Editing a minibinder against Spore-associated protein A

The target was Spore-associated protein A, from Streptomycetaceae: MPKLRRLAIPALAAAALVIGTAGSSYASTYTGASSNSCGAAYFYDVGDTFKIIDVCTDGKGVRLQYTNPTTGSPSTSNTKISVDYTGGYTGWDLNNAYVYDTDMNENACFYFRVGHVDDGAYVSGSYGSWHLACAAN

The starting design was this 66-residue minibinder: QIKLTKEEESKLNKEYFKKFKKAKKEGNDKEFEKVLEEFREKLGNPNKAEMVAFVPEIISEALKKQ

This is the structural model for those sequences.
């Protein structure tokens, strides 16, 4: 039953959420998806790297939006940075993801969300929720 | 062994996003697990760790649109 992917596997995942992240010596990954789930981004706090995927062939690109990282109090009102991926369907294999490297101060935090673009314009209603993420030491 | 074109995979993805949303809306955790395993099998399960990382977000986003 190697349902490892089911970190959030229904009933047991609800109980397992009490445990939080695994306490082993590995990096945390933060995730966000667009409102229709067709775009997603993964932030790796070691290396300060975003990976962006597109899993629908709808002719729309994926926009990552994140607030300027800060060691103070992060806020969704802070200045925003956008990164657009328009290279087409990537699929689920993160080896095919679009990689966007950042350079952040140690322990800086920010909010990010994922949406879509069409011919360079933001697609109305496409943003998913904001997610808090922090760079690791 | 996966032989889906990207258009076929895209169609599969959209179909399964609806199934996840429905199972979660109905509170049917067993159906959710079944749907998840079916999805992984149809995708050929190329990278289990990264796939697991995205599934909770799909469910969170699906619930927000109810």
């Amino acid at each position: 039953m190697p349902k490892l992917r089911r970190l959030a596997i229904p009933a047991l995942a609800a109980a397992a959420l009490v445990i939080g992240t695994a306490g082993s010596s590995y990096a945390s990954t933060y995730t966000g998806a667009s409102s229709n789930s067709c775009g997603a981004a993964y932030f790796y706090d070691v290396g300060d790297t975003f990976k962006i995927i597109d899993v629908c062939t709808d002719g729309k690109g994926v926009r990552l939006q994140y607030t300027n990282p800060t060691t103070g109090s992060p806020s969704t009102s802070n200045t925003k940075i956008s990164v657009d991926y328009t290279g087409g369907y990537t699929g689920w294999d993160l080896n095919n993801a679009y990689v966007y490297d950042t350079d952040m101060n140690e322990n800086a935090c920010f909010y990010f969300r994922v949406g879509h673009v069409d011919d360079g314009a933001y697609v109305s209603g496409s943003y998913g929720s904001w997610h808090l993420a922090c760079a690791a030491n | 062994q996966i032989k889906l074109t990207k258009e076929e995979e895209s169609k599969l993805n959209k179909e399964y996003f609806k199934k996840f949303k429905k199972a979660k809306k109905e509170g049917n955790d067993k159906e959710f697990e079944k749907v998840l395993e079916e999805f992984r099998e149809k995708l050929g399960n190329p990278n289990k760790a990264e796939m697991v990382a995205f599934v909770p977000e799909i469910i969170s986003e699906a619930l927000k649109k109810q």

Every binding outcome and structure here came from a prediction rather than a measurement.

The first design combined E50K, A53S and F54W in the binder's third helix, and was predicted to perform on par with the start. Positions 50 and 53 had no lasting contact with the target before or after. The larger ring at 54 stayed against target Y42 and also reached L94 as the binder shifted, but the start remained the current lead.

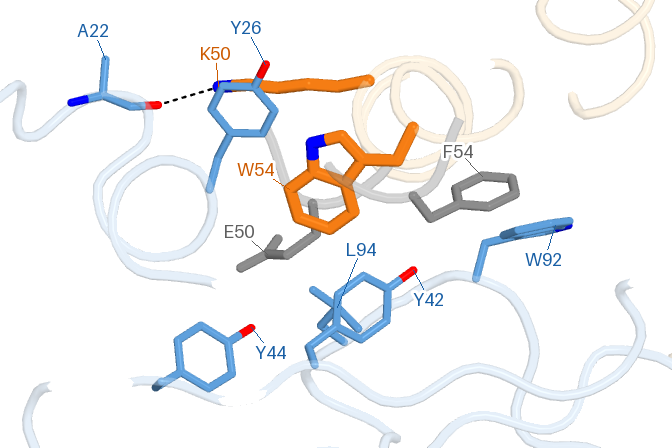
F54W and E50K, with old side chains in gray, new ones in orange, and target residues including Y42, Y44 and L94 in blue. Each close-up shows one of several predicted models, with close polar atoms joined by dashes; the discussion ignores those that don't recur across predictions.

For V52Y, also in the third helix, the computed result was a large loss in binding. The valine had no steady partner on the target, and with tyrosine the binder could not be placed reliably. The contacts did not explain why.

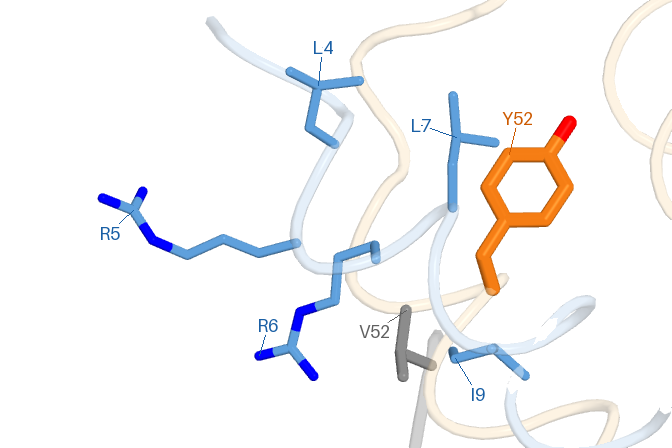
V52Y with target L4, R5, R6, L7 and I9.

Introducing E57P sharply decreased predicted affinity. The glutamate had only grazed target T31, yet the variant had no dependable binding position. Proline lacks the backbone NH that a helix uses for hydrogen bonding, so it probably disrupted the third helix.

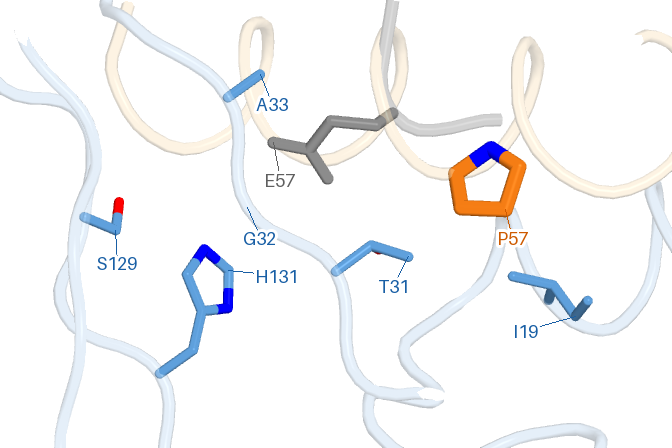
E57P with target T31, G32, A33 and H131.

A design carrying S10N, V52Y and P56L performed better in the predictions and became the current lead. In the first helix, N10 kept serine's contacts with target C56 and T57, including a hydrogen bond to T57, but gave up Y89 and the bond to the T57 backbone. In the third, Y52 now rested against target Y26 and L56 brushed target A27, where neither old residue had a steady partner.

The binder also shifted, bringing its P46 against target W92, its F54 against target T31 and its E50 into a hydrogen bond with target Y44. Its K14 and F17 lost target C56 and V55, respectively. No single edit could take the credit, and V52Y, damaging alone, was evidently tolerated in this company.

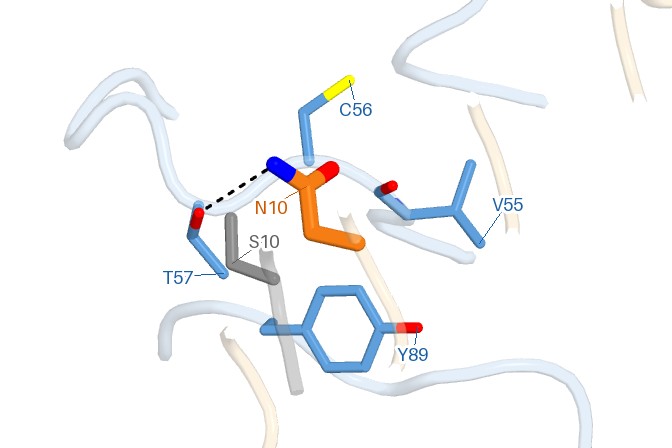
S10N with target V55, C56, T57 and Y89.

With F54Q, modelled binding fell far below the current lead. The phenylalanine had lain among target T31, A40, A41, Y42, I53, W92 and L94, and the variant found no convincing placement. A polar amide was probably a poor match for this largely hydrophobic patch.

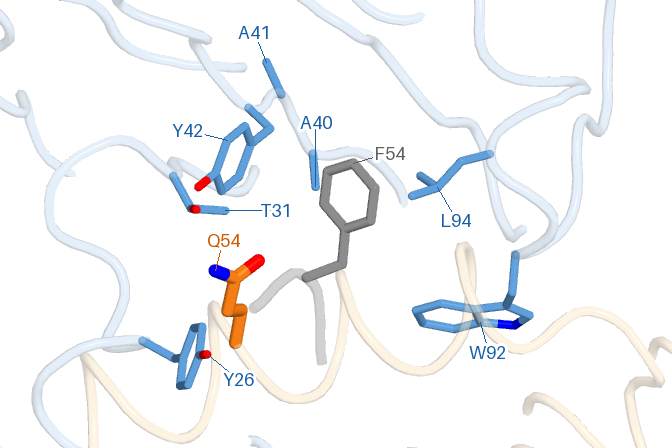
F54Q laid onto the earlier design's pose, with target T31, Y42, W92 and L94.

Introducing A53M increased predicted affinity. Alanine at this third-helix position had touched target Y42, and the longer, flexible methionine reached Y26 as well. Contact with a second aromatic ring may explain the gain, although the binder moved and its F54 lost target W92. This design became the current lead.

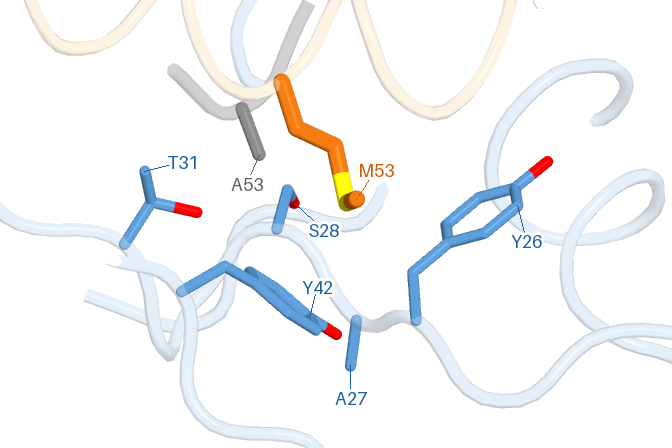
A53M with target Y26, T31 and Y42.

The design with E9M, D29N and K65M was predicted to perform far worse than the current lead. Binder E9, in the first helix, had hydrogen bonded to target Y89, and K65, at the end of the third, to the backbone of target S35. Binder D29 had no regular contact. The variant's placement was uncertain, plausibly because methionine side chains could replace neither bond, though the edits were not tested separately.

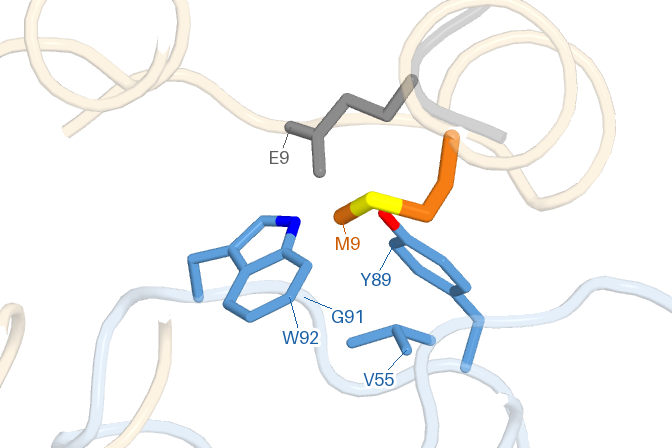
E9M laid onto the earlier design's pose, with target V55, Y89, G91 and W92.

For D29F, F32K and V55Y together, the result was a large predicted loss. Only binder V55 had been in steady contact, against target W92, and no reliable complex emerged for the variant. Tyrosine may have crowded that tryptophan, or the two second-helix edits may have unsettled the binder's own fold.

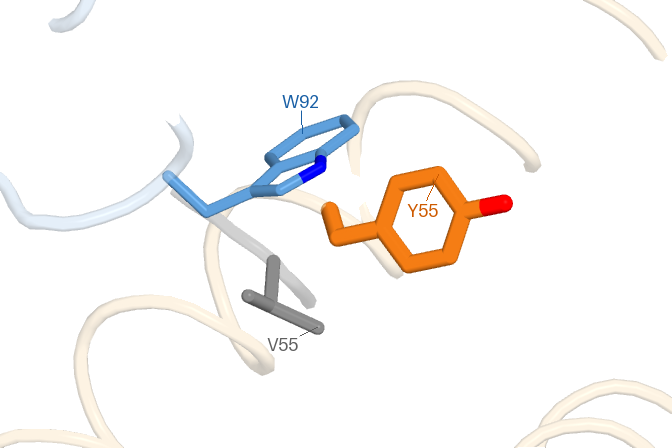
The binder's V55Y with target W92.

Introducing E57Q left predicted affinity about the same, and the edit was not kept. In a shifted pose, glutamine retained the contacts with target T31 and G32 and the hydrogen bond to H131, losing A33. This suggested that the position did not need a negative charge.

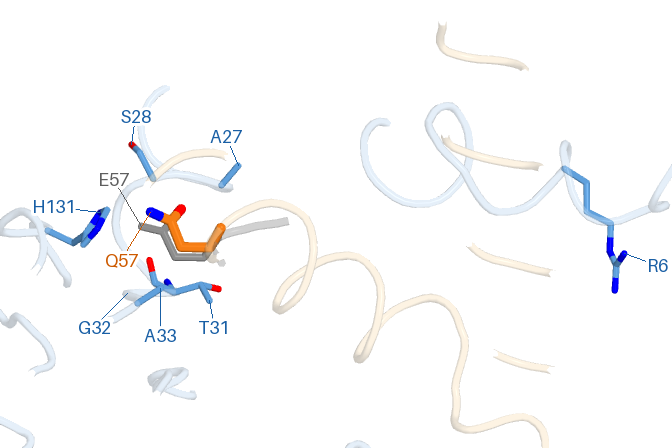
E57Q with target T31, G32, A33 and H131.

The M51L design performed far worse than the current lead in the predictions. Both side chains lay against target W92 from the third helix, but the binder shifted, so that its F54 gained that tryptophan and its P46 lost it. Branched leucine may have fitted less comfortably than flexible methionine, though the contacts hardly accounted for so large a drop.

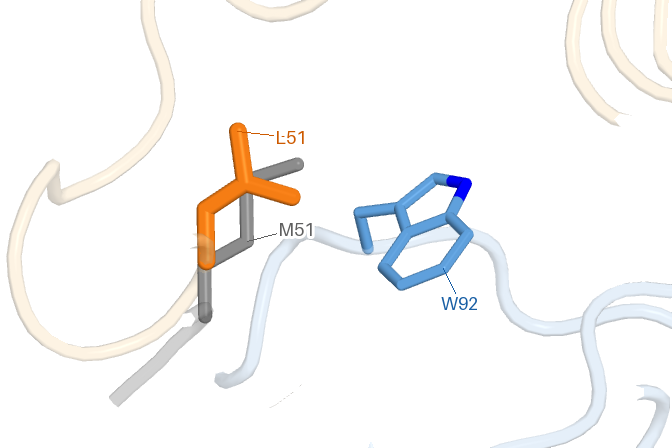
M51L with target W92.

For A49E, computed binding was level with the current lead, which stayed in place. Alanine, early in the third helix, had made only glancing contact with target L17 and Y26. Glutamate just skimmed Y26 as the binder moved, so the position seemed peripheral enough to accept a charge.

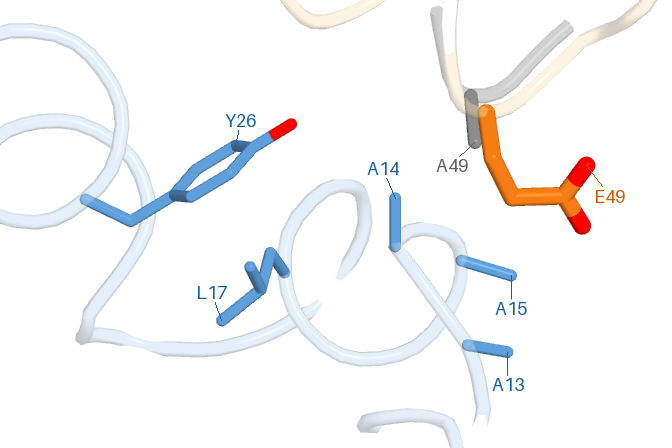
A49E with target A13, A14, A15, L17 and Y26.

Introducing F54L increased predicted affinity and gave a new current lead. Leucine kept target Y42, I53 and L94, let go of T31, A40 and A41, and picked up W92. Elsewhere, binder P46 gained target D93 and binder E50 gained target Y42. A smaller side chain that was still hydrophobic may have let its neighbors settle closer.

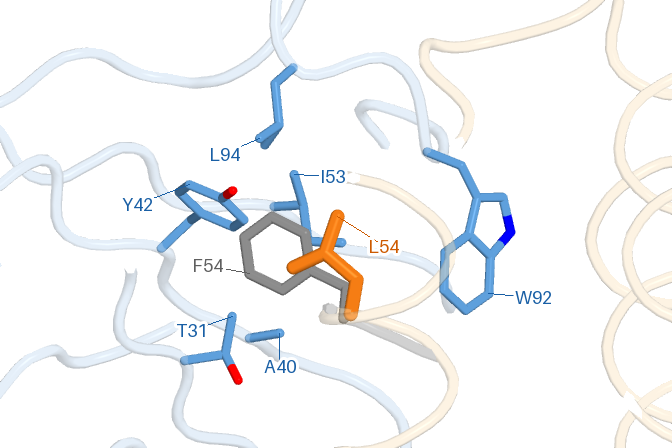
F54L, with the old binder laid onto the new pose, and target Y42, I53, W92 and L94.

At the same position, the L54P design was predicted to perform far worse. Leucine had bridged target Y42, I53, W92 and L94, whereas the proline variant could not be positioned with confidence. Proline probably both underfilled the patch and distorted the helix.

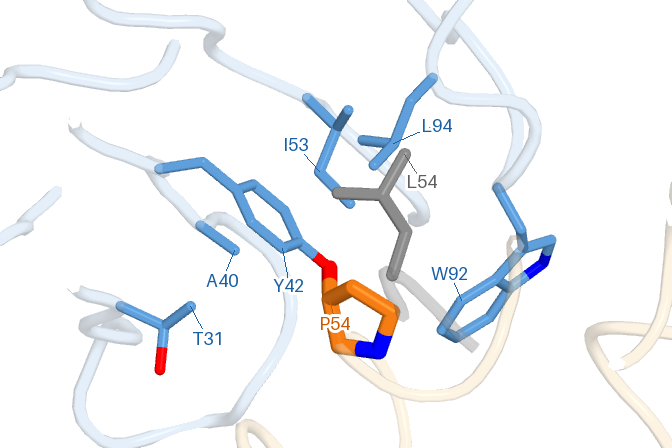
L54P with target Y42, I53, W92 and L94.

With L43Y, the modelled result was a steep loss in binding. The leucine had leaned on target W92 from the second helix, and the variant's binding position was unresolved. A longer, rigid side chain with a polar tip may not have fitted beside the tryptophan.

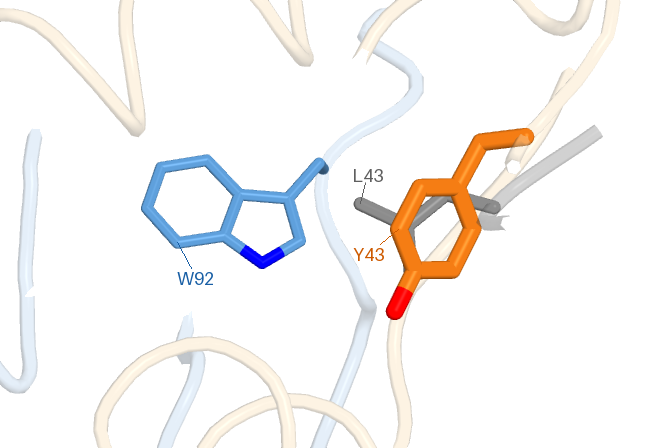
L43Y laid onto the earlier design's pose, with target W92.

Introducing L43W, A49F and L63K greatly decreased predicted affinity. Of the three original residues, only L43 had a steady partner, target W92, and the variant had no trustworthy placement. Too much bulk at 43 would agree with the tyrosine result, but the two third-helix edits could also have contributed.

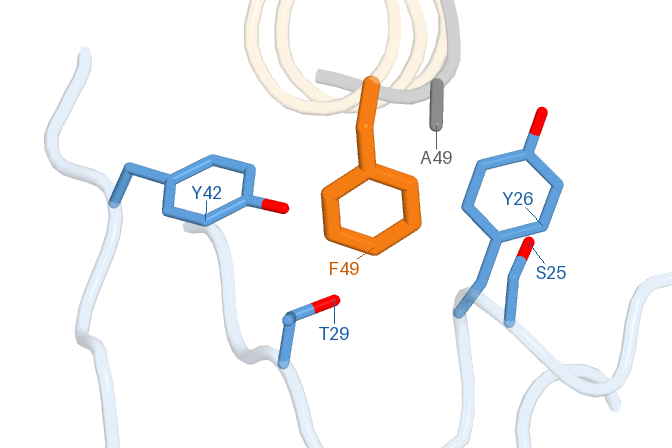
A49F laid onto the earlier design's pose, with target S25, Y26, T29 and Y42.

The design with M51I, V55I and E61N, all in the third helix, was predicted to perform far worse than the current lead. Both isoleucines still met target W92. Binder E61 had lain against target A33, G128 and S129, hydrogen bonding to both the side chain and backbone of S129, while the shorter asparagine bonded only to the A33 backbone. As the binder shifted, its F17 lost target S37 and its I58 lost target A33 and A40. The shorter reach at 61 was a plausible cause, but the isoleucines could not be ruled out.

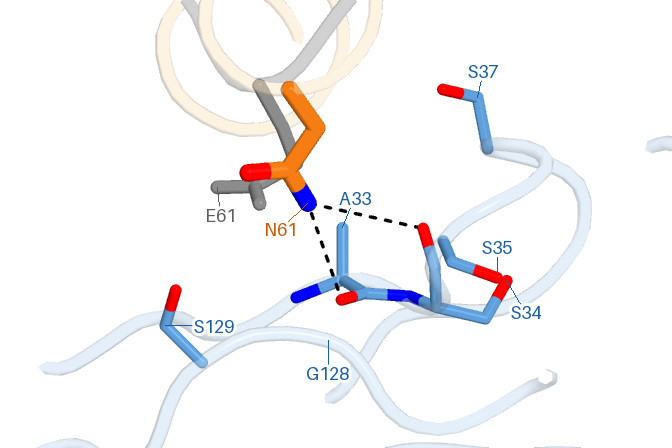
E61N with target A33, G128 and S129.

For N10L, the result was a loss in predicted binding. Leucine kept the first helix against target C56 and T57 and added Y89, but could not hydrogen bond to T57. Farther away, binder N45 gained target D93 and a bond to the W92 backbone, while binder P46 lost D93 and binder L54 lost W92. The polar link to T57 was probably worth more than the added hydrophobic contact.

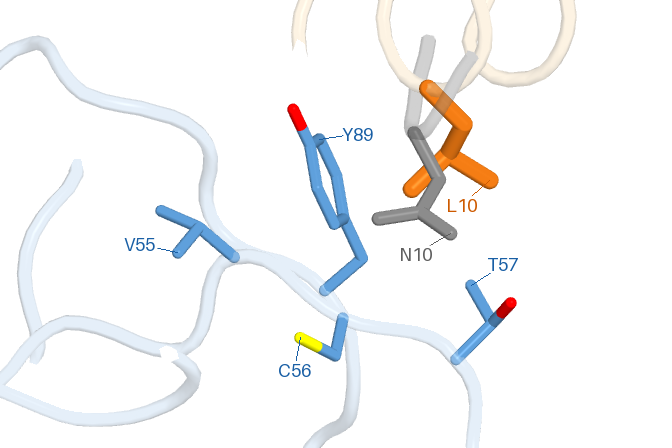
N10L with target V55, C56, T57 and Y89.

Introducing F39L sharply decreased predicted affinity. The phenylalanine had met target W92 from the second helix, and with leucine no clear binding arrangement emerged. The aromatic ring may have been needed to reach the tryptophan or to support the binder's helices around it.

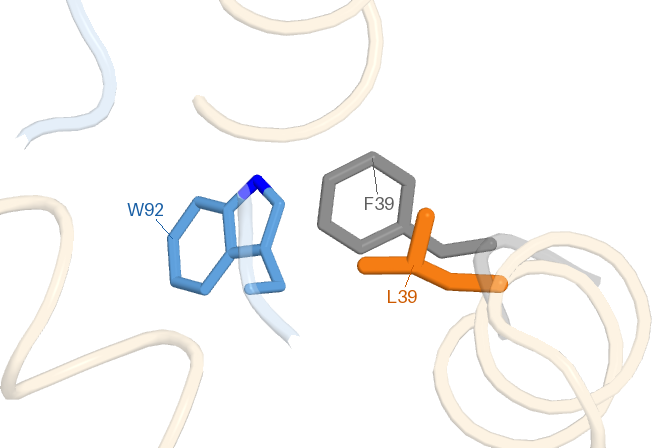
F39L laid onto the earlier design's pose, with target W92.

The best design overall was therefore the one completed by F54L, carrying S10N, V52Y, A53M, F54L and P56L. It was predicted to bind far better than the start, with a confidently modelled interface.

Its sequence was: QIKLTKEEENKLNKEYFKKFKKAKKEGNDKEFEKVLEEFREKLGNPNKAEMYMLVLEIISEALKKQ

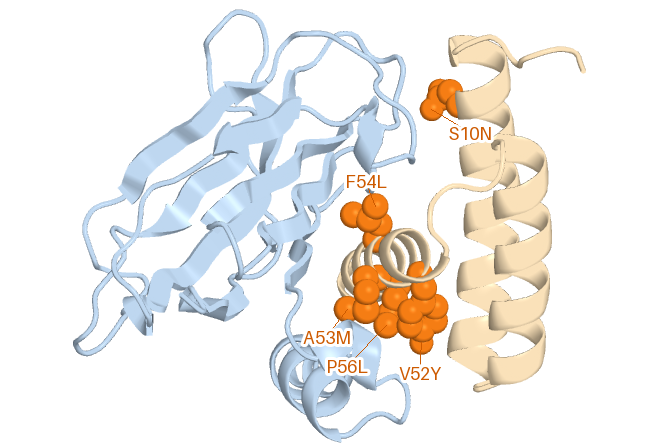
The final complex, with the target in pale blue, the binder in pale orange and side chains that differ from the start as orange spheres.

Above all, the predictions favored a close hydrophobic fit around target W92, supplied by binder F17, F39, L43, P46, M51, L54, V55 and I58. Shape appeared to matter, since phenylalanine at 39, leucine at 43 and methionine at 51 each far outdid its single replacement. At binder position 54, which also faced target Y42, I53 and L94, a medium-sized hydrophobic side chain did best. Methionine was preferred to alanine at 53, although it was not among the final steady contacts.

Around that center, the favored design used hydrogen-bonding side chains. Binder E7 and N10 bonded to target T57, E9 and N13 to target Y89, E50 to target Y44, E57 to target H131, and E61 and K64 to target S129. Glutamine served about as well at 57. The predictions argued against proline at 54 or 57, a polar side chain at 54, bulky aromatics at 43, and trading hydrogen-bonding residues such as N10 for hydrophobic ones.